The target was an antitoxin Xre/MbcA/ParS toxin-binding domain-containing protein from an unclassified Asticcacaulis, possibly a single domain of it, with the sequence: MAHSAVLDQIKRASGGAAATPDFLHLVKIGFPVETLDSVAVEIAPAQSQFLDKIVPRASLARYKSRATNDGVRRLSQQTSERLFRVCSLWFMANDVFHNKDKAWRFLTTPNLMLAERKPWDVALDSEAGGRRVENILGRIQYGAAA

The starting design was a 67-residue minibinder with the sequence: MKKKSSRKEYIEELEKALPNAEESLHKFLTNGGPSPEDSPSVRHFLLAARIFVKLFKVFIRKLKKKD

Predicted starting complex, target first:
Amino acid sequence: MAHSAVLDQIKRASGGAAATPDFLHLVKIGFPVETLDSVAVEIAPAQSQFLDKIVPRASLARYKSRATNDGVRRLSQQTSERLFRVCSLWFMANDVFHNKDKAWRFLTTPNLMLAERKPWDVALDSEAGGRRVENILGRIQYGAAA
Amino acid sequence: MKKKSSRKEYIEELEKALPNAEESLHKFLTNGGPSPEDSPSVRHFLLAARIFVKLFKVFIRKLKKKD
Repeated sequence: MAHSAVLDQIKRASGGAAATPDFLHLVKIGFPVETLDSVAVEIAPAQSQFLDKIVPRASLARYKSRATNDGVRRLSQQTSERLFRVCSLWFMANDVFHNKDKAWRFLTTPNLMLAERKPWDVALDSEAGGRRVENILGRIQYGAAA
Repeated sequence: MKKKSSRKEYIEELEKALPNAEESLHKFLTNGGPSPEDSPSVRHFLLAARIFVKLFKVFIRKLKKKD
């Protein structure tokens, strides 16, 4: 189970408010499937394949068609973590490039520093992959800011 | 109590907590954000969390209306 410094960062950012553990609880129990379309529209409305790259098409269809015991269809914890991680990277890329098209191009273009894999795919594979993409973005940001 | 009661308690807990979480995230992001020693990713994590909190509030409102 991923035990990350992210919880500590959220606690610090919220000033220690009790609400921080409740948000992380939502990630653990799984995001509602119905939020996926809203996330895609809110975060990347011009990228029609945004959702396809986060959740395999067959898995998404199964989530949308299955009834649940409690009436709420939810992603697995793993998929919820992947979704949240990639959304965070999307915001970082936009902050670095100040342009949604450039941010999207960076994330979806094979990168030599990632063995010619797309940063998006590397980040989806693992938390460590996400940190590698963050490091590249950080180098771009600080090198350009000089 | 059963899982159904737990679901209702879960929704009520989140409904109380989500406005506080959203306000805390908003204040942090407008008040200078993370310290210079923090990872650059902390800000981006918080921005994403704010969007998810907003979307969860809408979803929970819909769910309560059906219950």

The site was a largely helical surface of the target, with a hydrophobic core formed by Phe23, Leu26, Phe31, Phe84 and Phe91 and acidic residues such as Glu42 and Asp95 at its margins. In the starting model, the binder's second helix lay along this surface, while its first helix made sparser contacts alongside. All structures and changes in binding described here came from computation, not experiment. Each step was compared with the baseline, the best design up to that point.

When introduced into the starting design, P40S+H44G was predicted to improve binding greatly. The binder's Pro40 had rested against target Tyr142, whereas Ser40 lay against Met92 and Asp95 and hydrogen-bonded to Asp95 and Gln141. The binder's His44 had contacted target Ser88, Phe91 and Met92 and hydrogen-bonded to Asp95; Gly44 only grazed the first three. Removing the bulky ring may have let the helix settle closer while serine took over the bond to Asp95, although the two contributions could not be separated. The double mutant became the baseline.

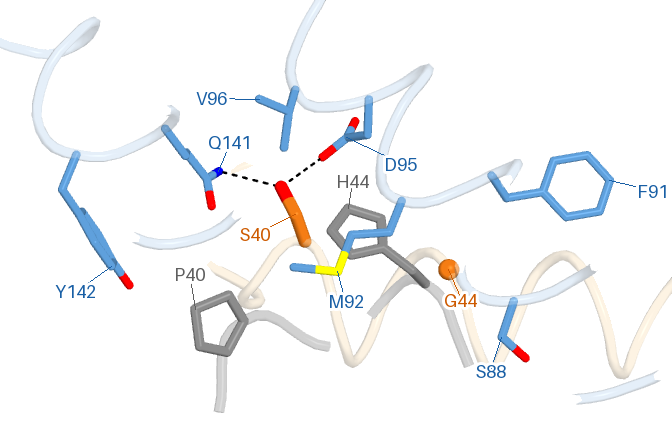
P40S+H44G near target Ser88, Phe91, Met92, Asp95, Gln141 and Tyr142, with old side chains in gray, new ones in orange and target residues in blue. Each close-up shows one of several predicted models, with close polar atoms joined by dashes; the text counts only contacts that most of the models share.

Y10V was evaluated next, and its predicted effect on binding was unfavorable. From the first helix, Tyr10 had reached target Ile29, Pro32, Val72 and Arg74 and hydrogen-bonded to the backbone of Gly30. Valine retained only Val72. It was probably too short to bridge these target loops, and it had no hydroxyl to offer the backbone.

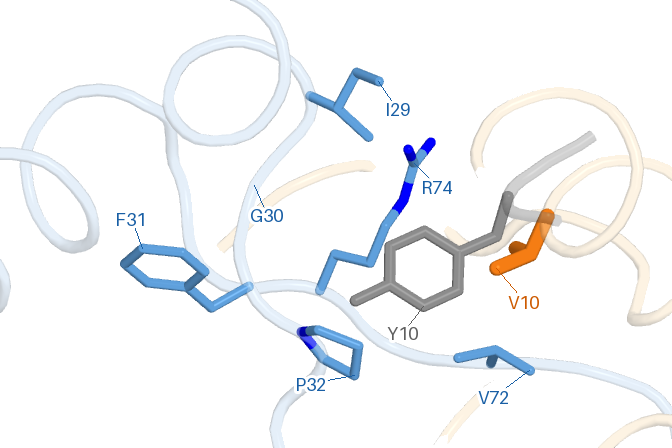
Y10V with target Ile29, Gly30, Pro32, Val72 and Arg74.

The computed verdict on K27N was reduced binding. Lys27, also in the first helix, had only brushed target Ser14, and asparagine found no stable partner. So small a local change did not readily explain the result, although asparagine is generally less suited to a helix than lysine. The binder's Lys4 and Ser5 also lost their contacts with the target loop spanning Gly71 to Arg73.

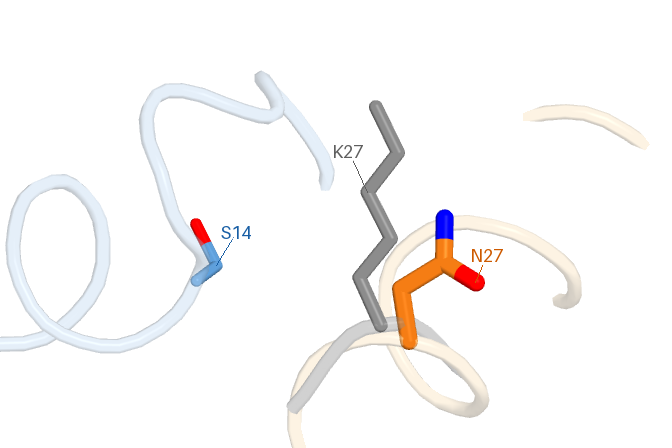
K27N beside target Ser14.

For the E13F+S40Y variant, the interface was predicted to bind far worse. The binder's Glu13 had contacted target Ile29 and formed a salt bridge with Arg74; phenylalanine lay against His25 and Leu26 instead. Tyr40 reached target Met92, Glu134, Gly138 and Tyr142 but lacked the serine's hydrogen bonds to Asp95 and Gln141, and the binder shifted on the target. The new aromatic contacts apparently did not compensate for the lost polar ones, though neither mutation could be blamed individually.

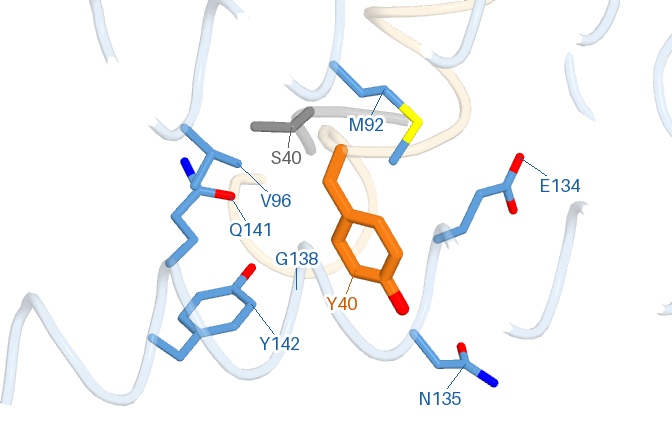
S40Y among target Met92, Glu134, Gly138, Gln141 and Tyr142.

When introduced into the baseline, A49M had essentially no predicted effect on binding. In the second helix, methionine met the same target residues as alanine, Phe23 and Phe84, which suggested that a flexible nonpolar chain could be accommodated without adding much. The loop contacts of binder Lys4 and Ser5 disappeared here too, so their loss alone was a weak explanation for other outcomes. Ala49 was retained.

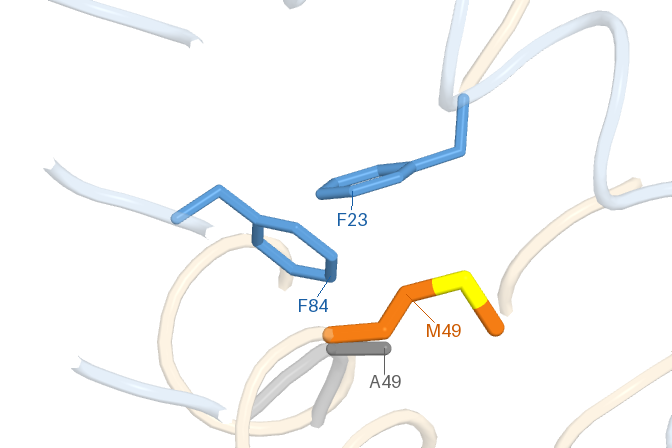
A49M against target Phe23 and Phe84.

S6K was assessed for its effect on binding, and the prediction was unfavorable. Ser6, near the start of the first helix, had been in marginal contact with target Asp70 and Gly71. Lysine lay against Asn69 and Asp70 but formed no salt bridge with the aspartate. Serine often stabilizes the beginning of a helix, a role that may have been lost, but the contacts themselves gave no clear cause.

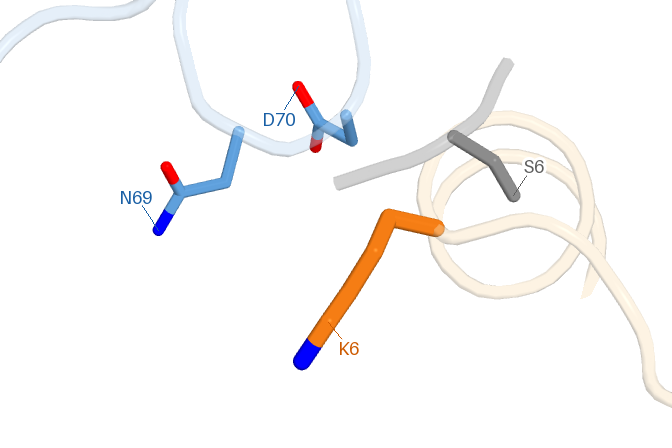
S6K near target Asn69 and Asp70, with the old binder superimposed on the new pose.

The predicted verdict on A48I was greatly reduced binding. The methyl group of binder Ala48 had been nestled among target Phe84, Cys87, Ser88 and Phe91. With isoleucine, the binder could not be placed reliably, so no new contacts could be described. The likeliest reading was that a larger, branched side chain did not fit where the helix pressed so closely against the target.

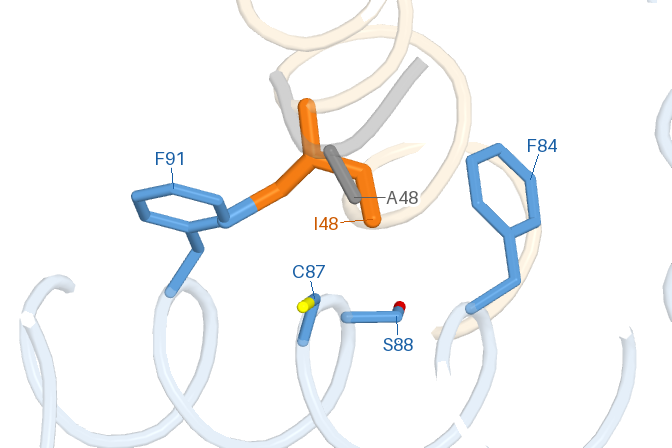
A48I with target Phe84, Cys87, Ser88 and Phe91.

For the G44S variant, the modelled interface bound worse. Where glycine had skimmed target Ser88, Phe91 and Met92, serine made fuller contact with Phe91 and Met92 and hydrogen-bonded to the Met92 backbone. Elsewhere, binder Glu13 lost its salt bridge with target Arg74. Position 44 lay one helical turn from Ala48, and even a small side chain there may have held the helix slightly off the surface, at a cost that the new hydrogen bond did not repay.

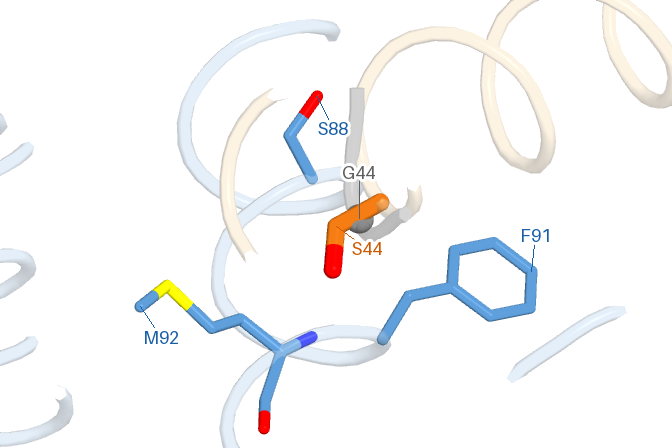
G44S beside target Ser88, Phe91 and Met92.

When placed in the baseline, Y10A was predicted to impair binding. Like valine, alanine touched only target Val72, giving up the tyrosine's contacts with Ile29, Pro32 and Arg74 and its hydrogen bond to Gly30. Since alanine is well suited to helices, the shared outcome pointed to the missing tyrosine side chain more than to any awkwardness peculiar to valine.

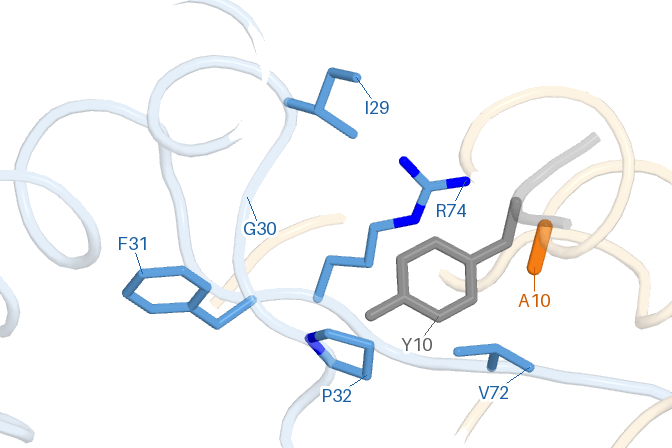
Y10A with target Ile29, Gly30, Pro32, Val72 and Arg74.

F56W was evaluated, and the computed call was neutral. The binder's Phe56 had lain against target Leu26, Gly30 and Phe31. Tryptophan kept Leu26 and Phe31, lost Gly30 and extended to Phe23, Val27 and Pro32. This hydrophobic patch seemed to have room for either ring, but broader contact brought no predicted advantage, and Phe56 stayed.

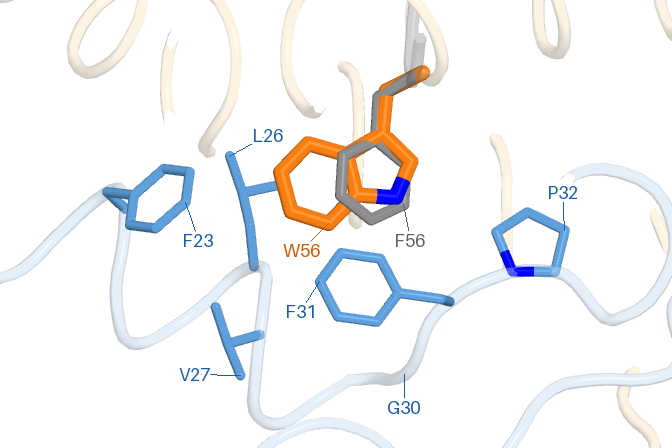
F56W among target Phe23, Leu26, Val27, Gly30, Phe31 and Pro32.

The verdict on S41R was a large predicted improvement in binding. Ser41, near the start of the second helix, had contacted only target Met92. Arginine preserved that contact, reached Val6 and Glu134, formed a salt bridge with Glu134 and hydrogen-bonded to Asn135. The backbone of binder Phe45 also gained a hydrogen bond to target Ser88. Arginine appeared well matched to the site, since its long aliphatic stem could lie along nonpolar residues while its charged tip reached an acid that serine could not. S41R was added to the baseline.

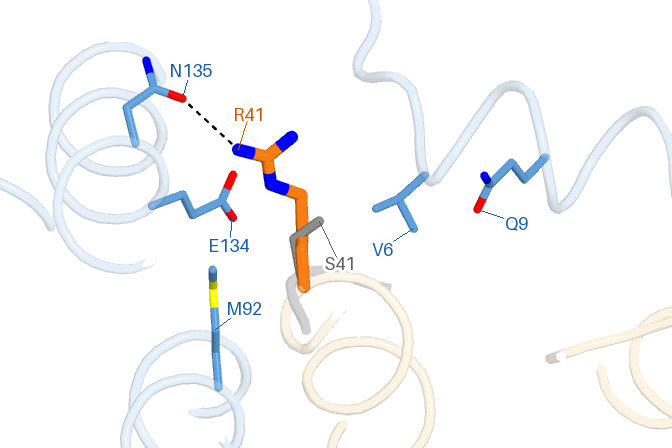
S41R with target Val6, Met92, Glu134 and Asn135.

For the E13K+K54R variant, the interface was expected to bind far worse. Reversing the charge at binder position 13 removed the salt bridge with target Arg74 and left only a glancing contact with Ile29. Arg54, in the second helix, maintained the lysine's salt bridge with target Glu42. The contacts therefore cast more suspicion on E13K, which put a positive charge where an arginine had been paired, but it was not tested alone.

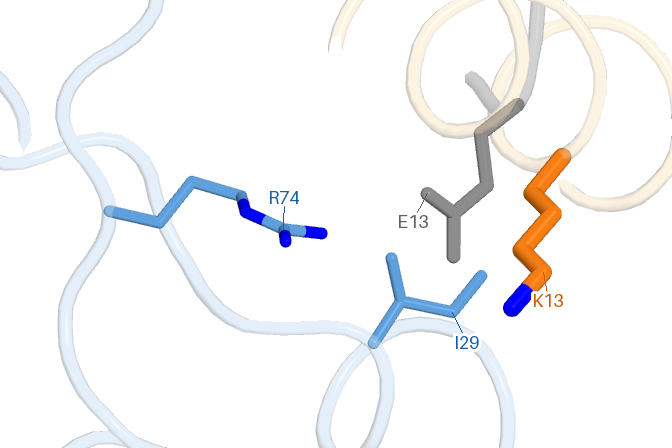
E13K near target Ile29 and Arg74.

When introduced together, Y10F+L55A were predicted to impair binding severely. The binder's Phe10 kept the tyrosine's contacts with target Ile29, Pro32, Val72 and Arg74 but could not hydrogen-bond to Gly30. In the second helix, Leu55 had covered target Phe31, Val39 and Glu42, whereas alanine met only Thr35. The variant thus gave up both a polar anchor and hydrophobic coverage, and either or both could have accounted for the decline.

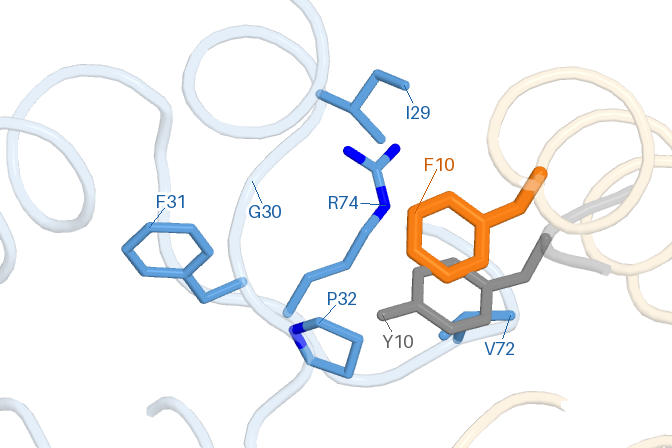
Y10F with target Ile29, Gly30, Pro32, Val72 and Arg74.

R43K+F56I was examined for its effect on binding, and the computed call was unfavorable. The binder's Lys43 preserved the salt bridge that arginine had formed with target Asp95. Ile56 still touched target Leu26 and Phe31 but no longer Gly30. Given the tolerance of tryptophan at position 56, the patch may have preferred a broad, flat ring to a branched chain, although a contribution from R43K could not be excluded.

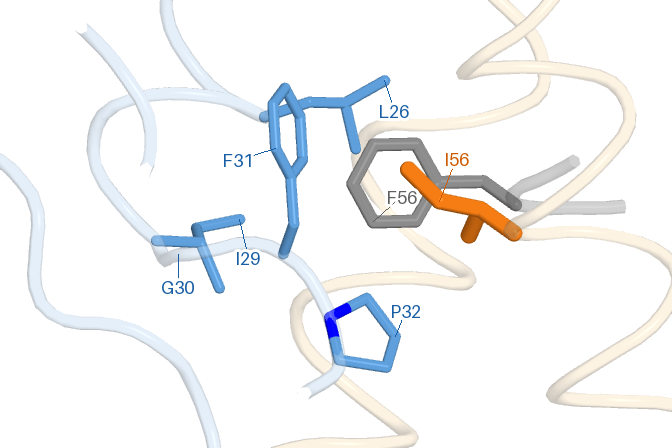
F56I near target Leu26, Gly30 and Phe31.

The modelled verdict on Y10F+R41E was sharply reduced binding. The binder's Phe10 again kept its ring contacts and lacked the bond to target Gly30. Glu41 remained near target Val6 and Glu134, but lost Met92 and the hydrogen bond to Asn135, and the salt bridge gave way to two negative charges in close proximity. Repulsion was a plausible cause, in keeping with the result for S41R. Because Y10F had appeared only in pairs, the value of the tyrosine hydroxyl remained unresolved.

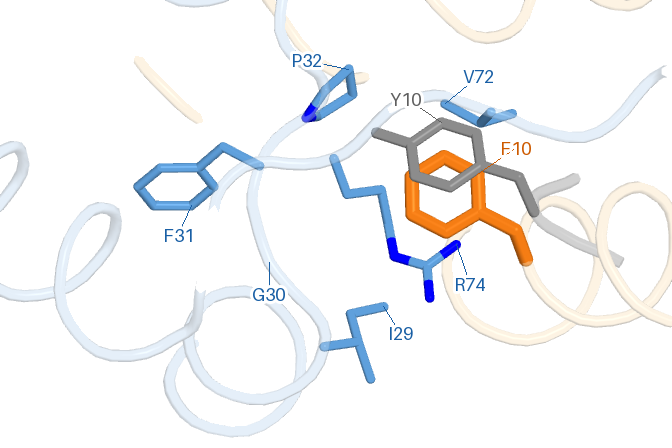
Y10F beside target Ile29, Gly30, Phe31, Pro32, Val72 and Arg74.

For the R43N variant, the interface was predicted to bind better. The binder's Arg43 had formed a salt bridge with target Asp95, which asparagine scarcely reached. The first helix also adjusted, with Ser24 moving from target Ala19 to Asp22, and Phe28 from target Ala13 to Gly16 and Ala19. These contacts did not clearly explain the gain. The salt bridge may have been dispensable because binder Ser40 already engaged Asp95. R43N was carried into the baseline.

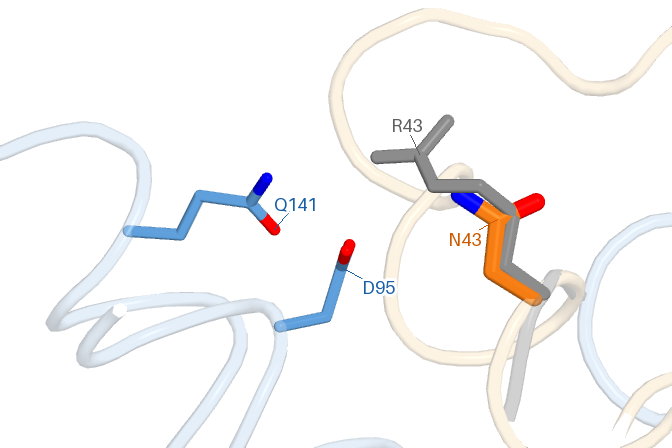
R43N near target Asp95 and Gln141.

When introduced into this baseline, A49E was predicted to weaken binding greatly. Glutamate still lay against target Phe23 and Phe84, but the binder shifted, and its Glu13 lost the salt bridge with target Arg74. Since the larger methionine had been tolerated in an earlier baseline, charge was a likelier cause than size: a carboxylate between two phenyl rings would lose water without gaining a polar partner.

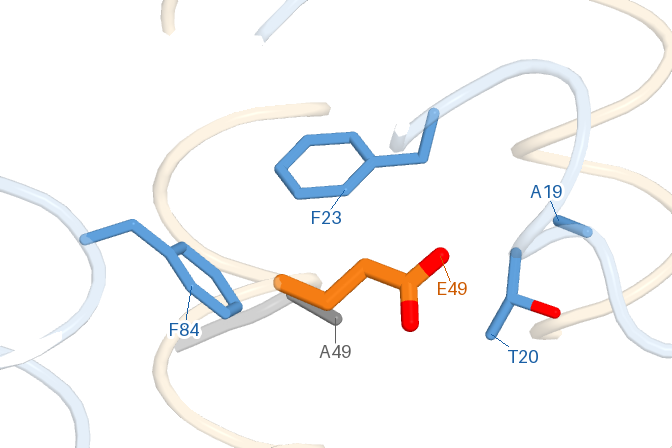
A49E with target Phe23 and Phe84.

I51F was evaluated, and its predicted effect was strongly unfavorable. The binder's Ile51 had contacted target Phe91, and phenylalanine additionally reached Val39 and Glu42. The binder moved, however, and in its first helix Leu25 parted from target Phe23 and Ser24 from target Asp22. The ring probably won its extra contacts by displacing the binder from a better overall fit.

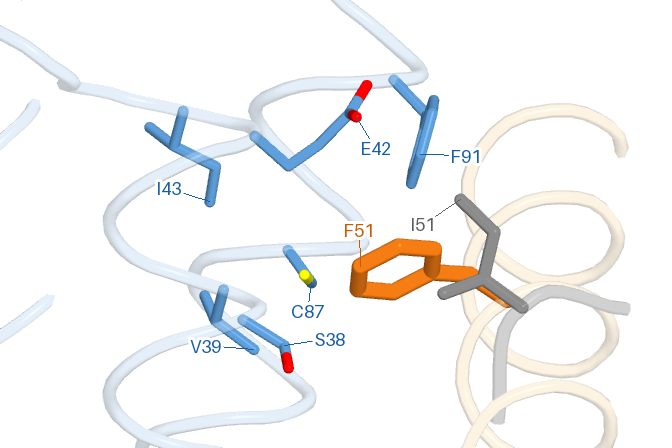
I51F among target Val39, Glu42, Ile43, Cys87 and Phe91.

The computed verdict on L18M was much reduced binding. Both side chains at this first-helix position touched target Leu26, so the direct contact did not account for the size of the effect. The binder's Ser24 and Phe28 did lose the contacts they had acquired with R43N, which suggested that the more flexible methionine might have altered how the first helix was seated.

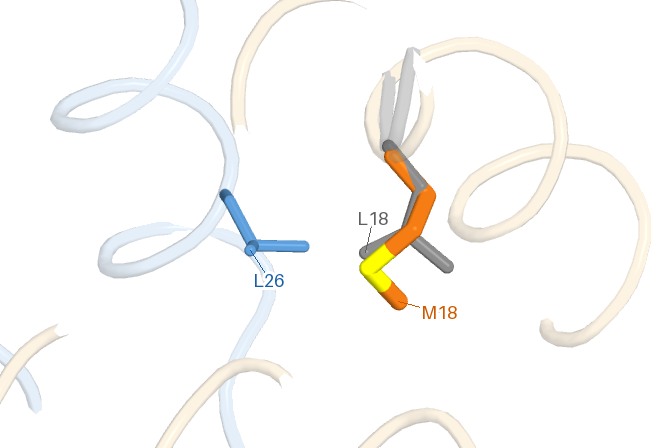
L18M against target Leu26.

The best design overall was therefore P40S+S41R+R43N+H44G, with all of its mutations clustered near the start of the second helix. It was predicted to bind far better than the starting design, its interface was modelled with confidence, and its sequence was: MKKKSSRKEYIEELEKALPNAEESLHKFLTNGGPSPEDSSRVNGFLLAARIFVKLFKVFIRKLKKKD

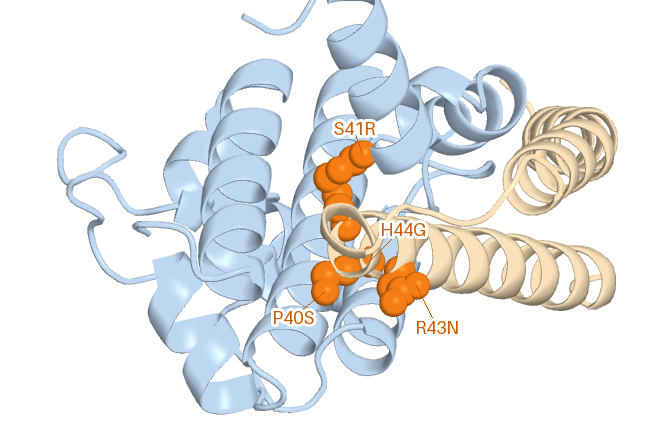
The final complex, with the target in pale blue, the binder in pale orange and the side chains that differ from the starting design as orange spheres.

Taken together, the predictions favored a binder whose second helix lay close against the target's hydrophobic core. In the final model, binder Phe45, Phe52, Leu55, Phe56 and Phe59 covered the surface running from target Phe23 and Phe84 to Phe31 and Val39, although only positions 55 and 56 were varied, and tryptophan served about as well as phenylalanine at 56. Where the helix passed target Ser88 and Phe91, the preference was for minimal side chains, glycine at 44 and alanine at 48. Position 49 accepted a nonpolar residue, either alanine or methionine, and isoleucine was preferred to phenylalanine at 51.

Around this core, the predictions favored well-placed polar partners, most clearly arginine at 41 facing target Glu134. The best design also paired Ser40 with target Asp95 and Gln141, Glu13 with target Arg74, and Lys54 with target Glu42, while asparagine was preferable to arginine at 43. In the first helix, the models favored a long-reaching tyrosine at 10 and the retention of Ser6, Leu18 and Lys27. They argued against bulk at 44, 48 and 51, a buried charge at 49, truncation at 10 and, on the less direct evidence of paired mutations, charge reversal at 13 or 41. Additional contacts were not in themselves a sign of better predicted binding to this target.